Researcher: The target is a bacterial antibiotic biosynthesis monooxygenase.

Target sequence: MPAPALAPLPEPPYVAVVFTSLRAAVDPEGYAAAAAAMDGLAAGQPGYLAHEGVRDPATGLGITVSYWRTEADARAWKAVADHRGAQRLGSERWYADYRVVVAEVTRAYRSGPRPPSEPDPGSEPST

Starting binder: SEEEQRRYIEIMLLILAILEKNGYPKVKVGEFEEIVEKVEKKYKTGSREELEEIAVKTLREIRSR

In silico complex, binder last:
Amino acid sequence: MPAPALAPLPEPPYVAVVFTSLRAAVDPEGYAAAAAAMDGLAAGQPGYLAHEGVRDPATGLGITVSYWRTEADARAWKAVADHRGAQRLGSERWYADYRVVVAEVTRAYRSGPRPPSEPDPGSEPST
Amino acid sequence: SEEEQRRYIEIMLLILAILEKNGYPKVKVGEFEEIVEKVEKKYKTGSREELEEIAVKTLREIRSR
Repeated sequence: MPAPALAPLPEPPYVAVVFTSLRAAVDPEGYAAAAAAMDGLAAGQPGYLAHEGVRDPATGLGITVSYWRTEADARAWKAVADHRGAQRLGSERWYADYRVVVAEVTRAYRSGPRPPSEPDPGSEPST
Repeated sequence: SEEEQRRYIEIMLLILAILEKNGYPKVKVGEFEEIVEKVEKKYKTGSREELEEIAVKTLREIRSR
């Protein structure tokens, strides 16, 4: 598996949608396949910028953040995803619990390119 | 049903893979839904080549409107 990489994001403002969930012990292979398909479809939608996520296999806790140019774009996709999930995929069976948080991003930063040598481990800020 | 759900997932992944291979890595939901509708009708009986032709032809027709 290739190492994960962080997708680039434009300068704010934009919208972050945080989906935090607890998996039920139901159909892990079907869930993984459906999630991949939905992620692929989301990537082609108006206003899509990026997404990143992880799921802890030991606990079933998952956190996915998707980034959208506007809240309207995110809402339009969410309506499609909810409808198809319920209608075609039976997605309610996959989660014990979940929540969605929609946030407007006003500031963002990223670390610079990695230096050619490792930082000195003995140098730490005192503040 | 569980079988219908699994088949739908397979069709989604198939269509996305076919379209990416043919130079269409991104499709809008409305386009995708039309492609699904046509591919579903032939999914159990069509060859992989036939399904690929259906998916690509359908997208090109949509985008030519």

Modeller: All structures and outcomes here are computed predictions, untested by experiment.

Researcher: Binder Y8 lies against target R84, R88 and L89 and hydrogen-bonds to R84. Would Y8R make predicted binding worse or better?

Modeller: Far worse, with no reliable pose. It probably hurts to replace a ring that packs against arginines with a charge that repels them.

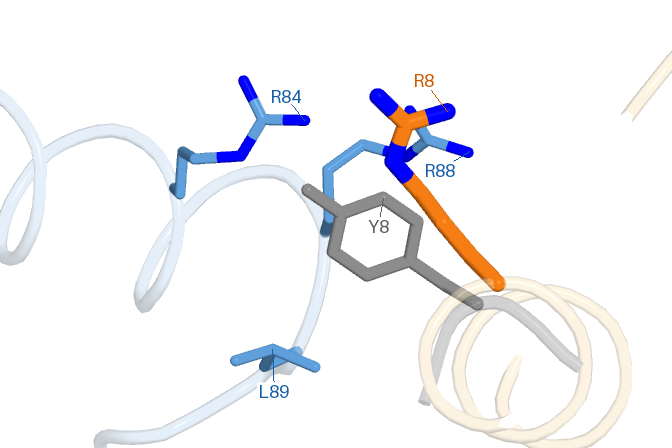
Y8R near target R84, R88 and L89, with the old side chain gray, the new one orange and target residues blue. Throughout, dashed lines are the polar contacts of just the one model drawn; the text counts only contacts that most of the models share.

Researcher: Binder E33 forms a salt bridge with target R84. What happens with E33K?

Modeller: Predicted binding gets much weaker, and the placement becomes uncertain. Reversing the charge likely turns attraction into repulsion.

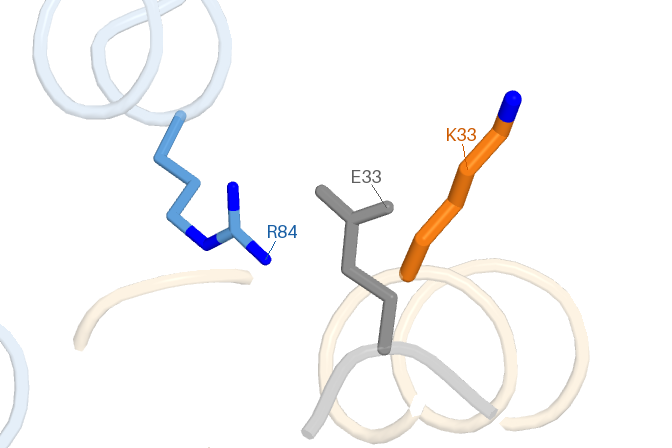
E33K near target R84.

Researcher: Binder M12 rests on target A37 and M38. Is the target held less tightly after M12G?

Modeller: Yes, much less in the prediction, which finds no convincing arrangement. Glycine removes the nonpolar side chain and may also loosen the binder's first helix.

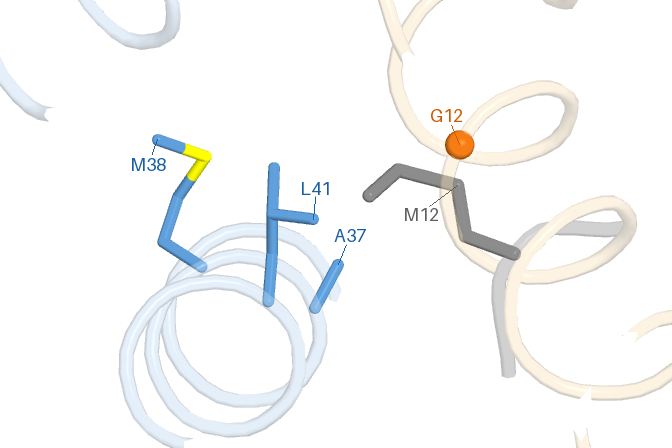
M12G with target A37, M38 and L41.

Researcher: K28, in the binder's loop, only grazes target G44 and Q45. Is K28R worse than the starting design?

Modeller: No, it is predicted to bind better and becomes the reference for later variants. R28 meets target P46, although binder M12 loses target M38. Arginine's broad, flat end may suit the proline ring.

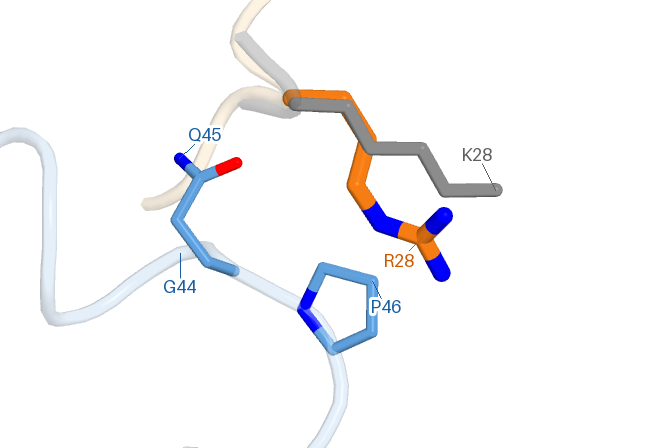
K28R beside target G44, Q45 and P46.

Researcher: Binder F32 sits against target L41. Should I prioritize F32N?

Modeller: No, expected binding falls steeply, leaving no dependable pose. A small polar amide is probably poor cover for that leucine.

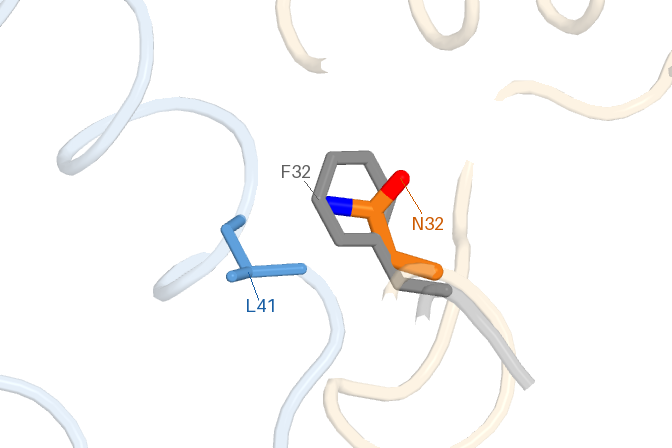
F32N near target L41.

Researcher: Binder V29 touches target L41, Q45 and V80, and its backbone hydrogen-bonds to Q45. Would V29E hurt or help?

Modeller: It hurts predicted binding badly, and the binder has no clear placement. Putting a charge against leucine and valine is likely costly.

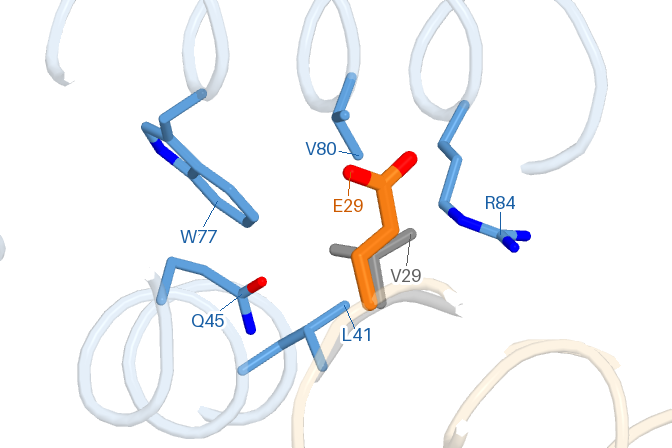
V29E among target L41, Q45, W77, V80 and R84.

Researcher: Binder K26 lies along target A43 and G44. What does K26Y do?

Modeller: Modelled binding weakens. Tyrosine touches the same residues, so the contacts leave the drop unexplained.

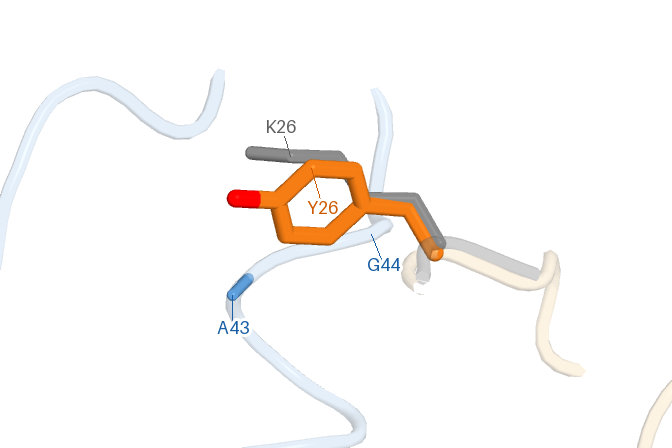
K26Y beside target A43 and G44.

Researcher: Does K26L, at that same contact, loosen the hold?

Modeller: Yes, greatly, according to the prediction. Leucine also reaches target A43 and G44, but binder R28 loses target P46. Perhaps this loop sits best with a flexible, charged residue at 26.

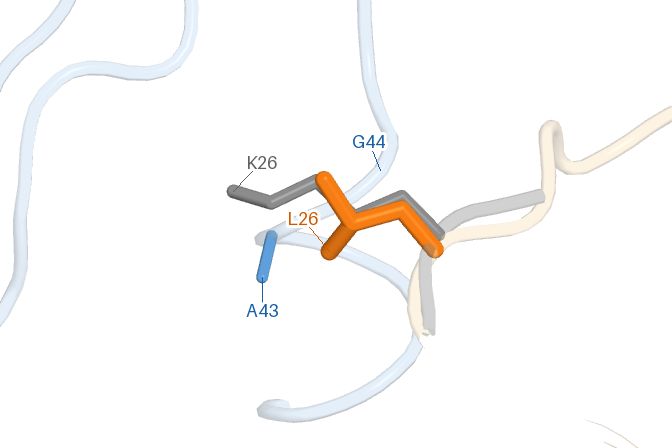
K26L beside target A43 and G44.

Researcher: Binder E33 still pairs with target R84 now that R28 is present. Is E33K worse than this reference?

Modeller: Yes, it is predicted to be far worse, again without a trustworthy pose. R28 apparently cannot offset the charge reversal.

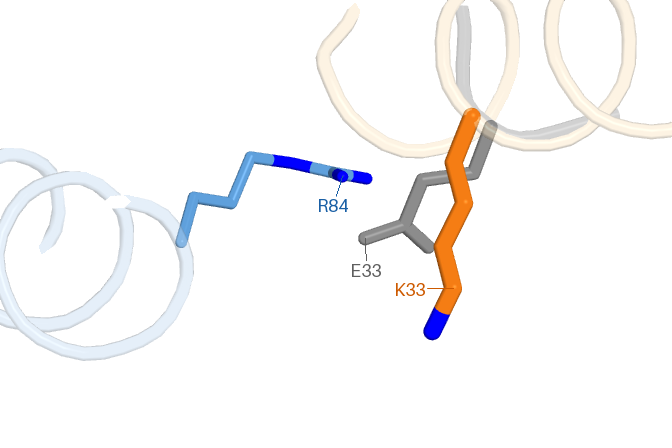
E33K with target R84, in the binder carrying R28.

Researcher: Binder L16 contacts target A37 and G40. Is L16Y worth prioritizing?

Modeller: No, computed binding drops sharply and no firm pose emerges. Such small target residues let the helices approach closely, probably leaving too little room for tyrosine.

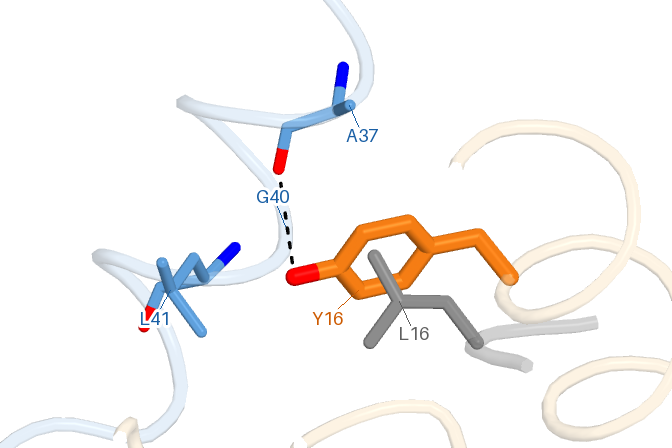
L16Y facing target A37, G40 and L41.

Researcher: Binder Q5 touches target L89 and hydrogen-bonds to R93. Would Q5E be worse or better?

Modeller: Better in the prediction, so it joins R28 in the reference. E5 keeps the contact with target L89 and makes a salt bridge with R93, which seems to outweigh the nearby negative charge of target E92.

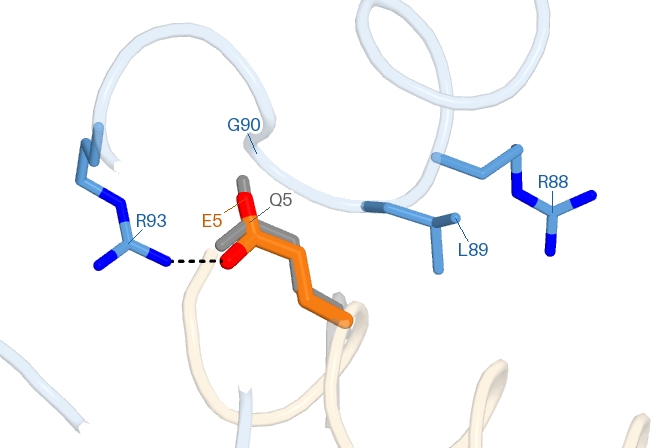
Q5E near target R88, L89, G90 and R93.

Researcher: Binder V29 still sits against target L41, Q45 and V80. What happens with V29Q?

Modeller: Predicted binding becomes much weaker, with the pose unresolved. In this reference, even an uncharged polar group seems a poor replacement for valine's nonpolar packing.

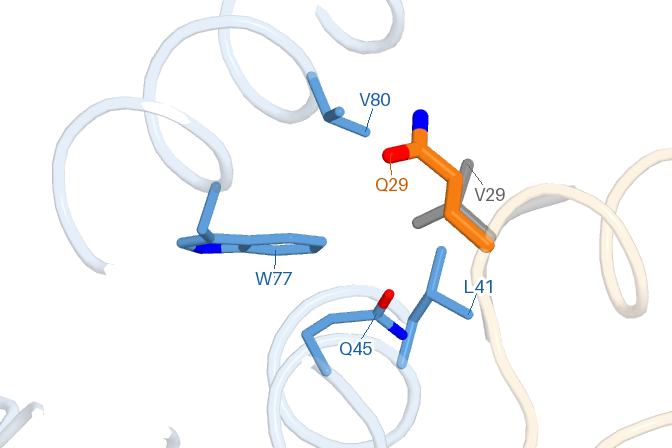
V29Q among target L41, Q45, W77 and V80.

Researcher: Binder L13 lies on target A36 and A37, E20 has no lasting target contact, and V29 is as before. Is the target bound less tightly after L13N+E20K+V29Q?

Modeller: No, it is predicted to be bound more tightly, and all three enter the reference. N13 touches target A37 and hydrogen-bonds to the backbone of A33, while K20 makes no lasting contact. Q29 gives up target L41, keeps V80 and the backbone bond to Q45, and hydrogen-bonds to R84. Binder M12 and F32 also reach target R84, while L16 leaves target G40.

Since V29Q alone was much worse, L13N, E20K or both must change the picture, perhaps by shifting the binder so that glutamine finds a partner. No single substitution can take the credit.

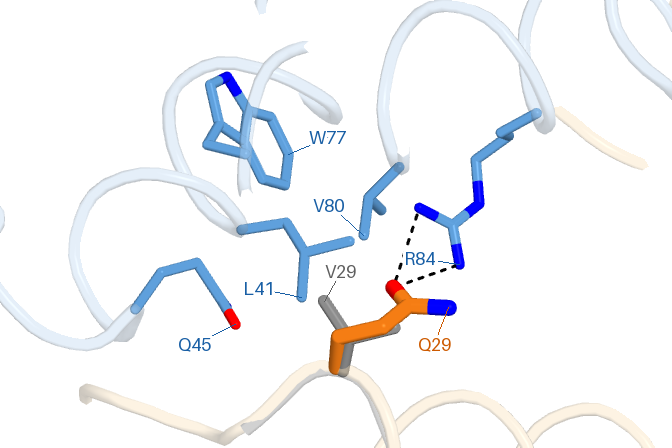
V29Q within the combined variant, with target L41, Q45, W77, V80 and R84.

Researcher: Binder N13 bonds to target A33, K26 touches target A43 and G44, and the backbone of V27 bonds to target Q45. Is N13L+K26L+V27W worse than the reference?

Modeller: Yes, predicted binding is far worse, with no credible pose. Leucine at 13 cannot make asparagine's hydrogen bond, K26L was already harmful alone, and tryptophan may crowd the loop. Their shares cannot be separated.

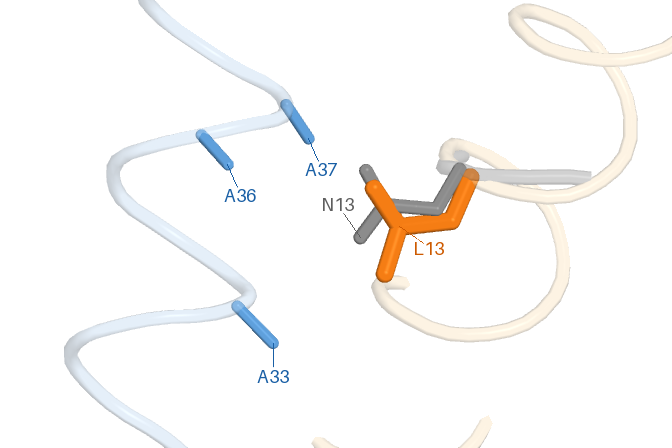
N13L near target A33, A36 and A37.

Researcher: Binder E2 just brushes target R93, while Y8 and E33 both engage target R84. Should I prioritize E2N+Y8F+E33K?

Modeller: No, expected binding falls a long way. N2 still only brushes target R93. F8 keeps target R88 and L89 but loses R84, which K33 scarcely reaches, and binder L16 regains target G40. Losing both the hydrogen bond and the salt bridge to R84 is a likely cause, consistent with E33K alone.

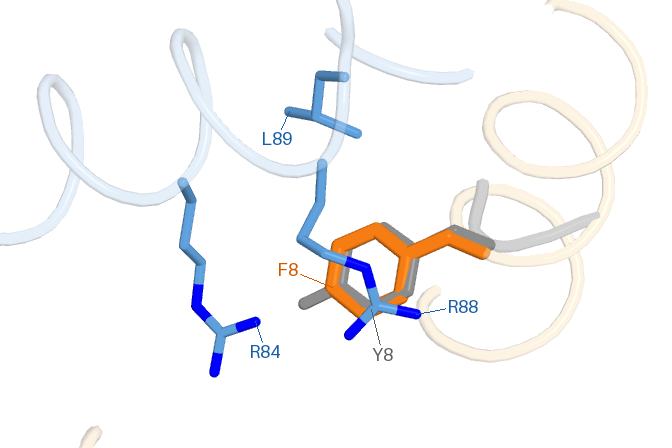
Y8F with target R84, R88 and L89.

Researcher: Binder Y8 and Q29 both hydrogen-bond to target R84, and I9 touches target A33, A34 and L89. Would Y8F+I9V+Q29Y worsen or improve things?

Modeller: It worsens modelled binding. F8 keeps its packing, the shorter V9 loses target L89, and Y29 contacts target L41 and V80 with its backbone bond intact. Both hydrogen bonds to target R84 disappear, as does its contact with binder M12 and F32. That may contribute, though no substitution is isolated.

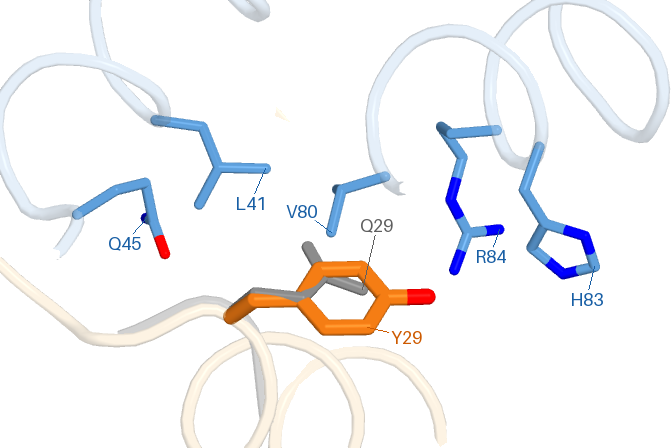
Q29Y among target L41, Q45, V80, H83 and R84.

Researcher: Binder E2 skims target R93, the backbone of V27 bonds to target Q45, and R28 rests on target P46. What happens with E2D+V27I+R28Q?

Modeller: Predicted binding gets weaker. D2 has no lasting contact, I27 meets target L41, and Q28 leaves P46 and only grazes Q45. Neither 27 nor 29 keeps its backbone bond to target Q45, so the combination probably unseats the loop.

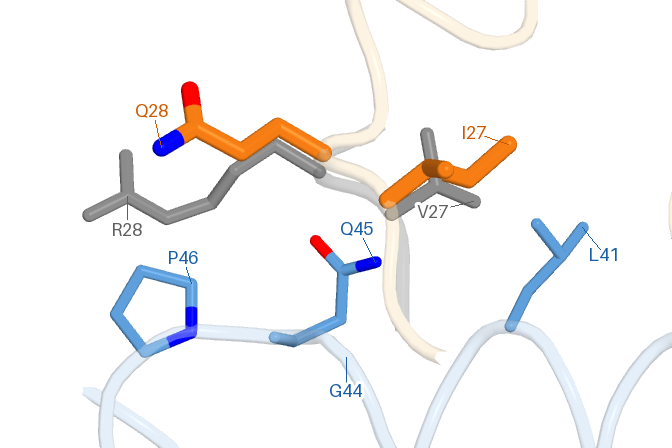
V27I+R28Q near target L41, G44, Q45 and P46.

Researcher: Binder Y8, Q29 and F32 all contact target R84, and F32 also covers target L41. Does Y8K+Q29W+F32M loosen the hold?

Modeller: Yes, the computed hold is looser. K8 has no stable partner. W29 touches target L41 and V80 and keeps the backbone bond to Q45, while M32 retains only L41, so all three lose R84.

The first helix appears to shift too. Binder E5 trades target L89 and R93 for R88, I9 loses L89, and binder R6 nears the like-charged R93. A new bond from binder N13 to the backbone of target A37 apparently cannot compensate.

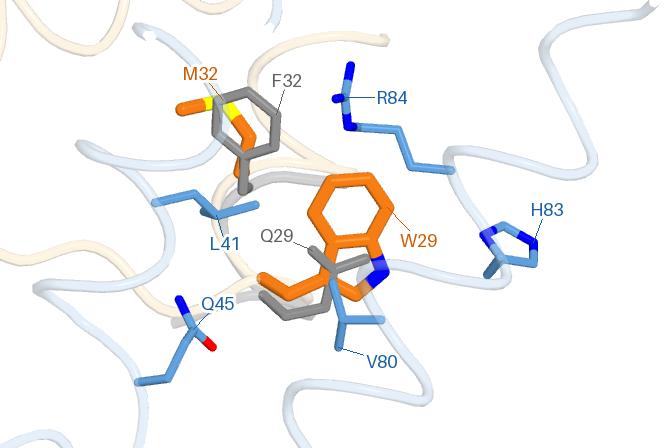
Q29W+F32M with target L41, Q45, V80, H83 and R84.

Researcher: Binder E3 makes no lasting contact with the target. Is E3K worse than the reference?

Modeller: No, predicted binding is comparable, and the reference keeps E3. K3 also stays clear of the target, which probably explains why its charge matters little.

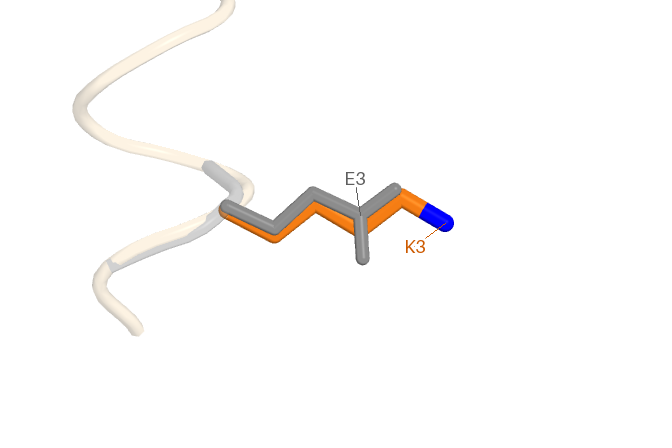
E3K, with no target residue close enough to draw.

Researcher: Which design is best overall?

Modeller: The one carrying Q5E+L13N+E20K+K28R+V29Q. It has a confidently modelled interface and is predicted to bind far better than the start.

Final binder: SEEEERRYIEIMNLILAILKKNGYPKVRQGEFEEIVEKVEKKYKTGSREELEEIAVKTLREIRSR

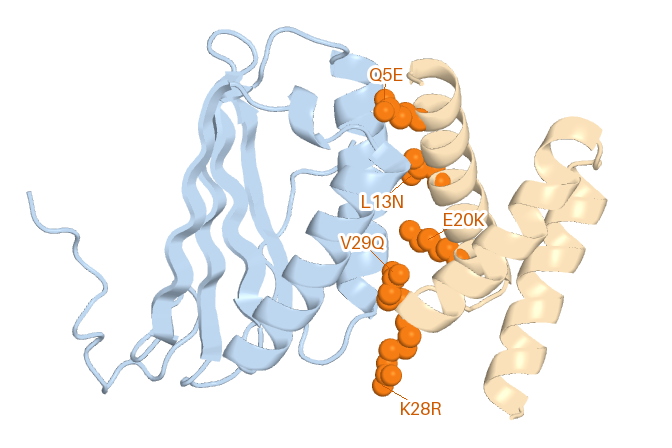
The final complex, with the target pale blue, the binder pale orange and side chains that differ from the start as orange spheres.

Researcher: What does this target want from a binder?

Modeller: The predictions favor acidic partners for its arginines: binder E5 for target R93, E33 for R84 and E40 for R88, although position 40 was never varied. They also favor Y8, whose ring packs against target R84, R88 and L89 while its hydroxyl can bond to R84.

Nonpolar binder residues I9, M12, L16 and F32 cover the target helix running from A33 to L41. In the binder's loop, the preference is for K26 by target A43 and G44, R28 on P46, and backbone bonds from 27 and 29 to Q45. Position 29 depends on context, with glutamine favored over valine only alongside N13 and K20.

The predictions argue against positive charge at 8 or 33, glycine at 12, a bulky ring at 16, leucine or tyrosine at 26, glutamate at 29 and a small polar residue at 32.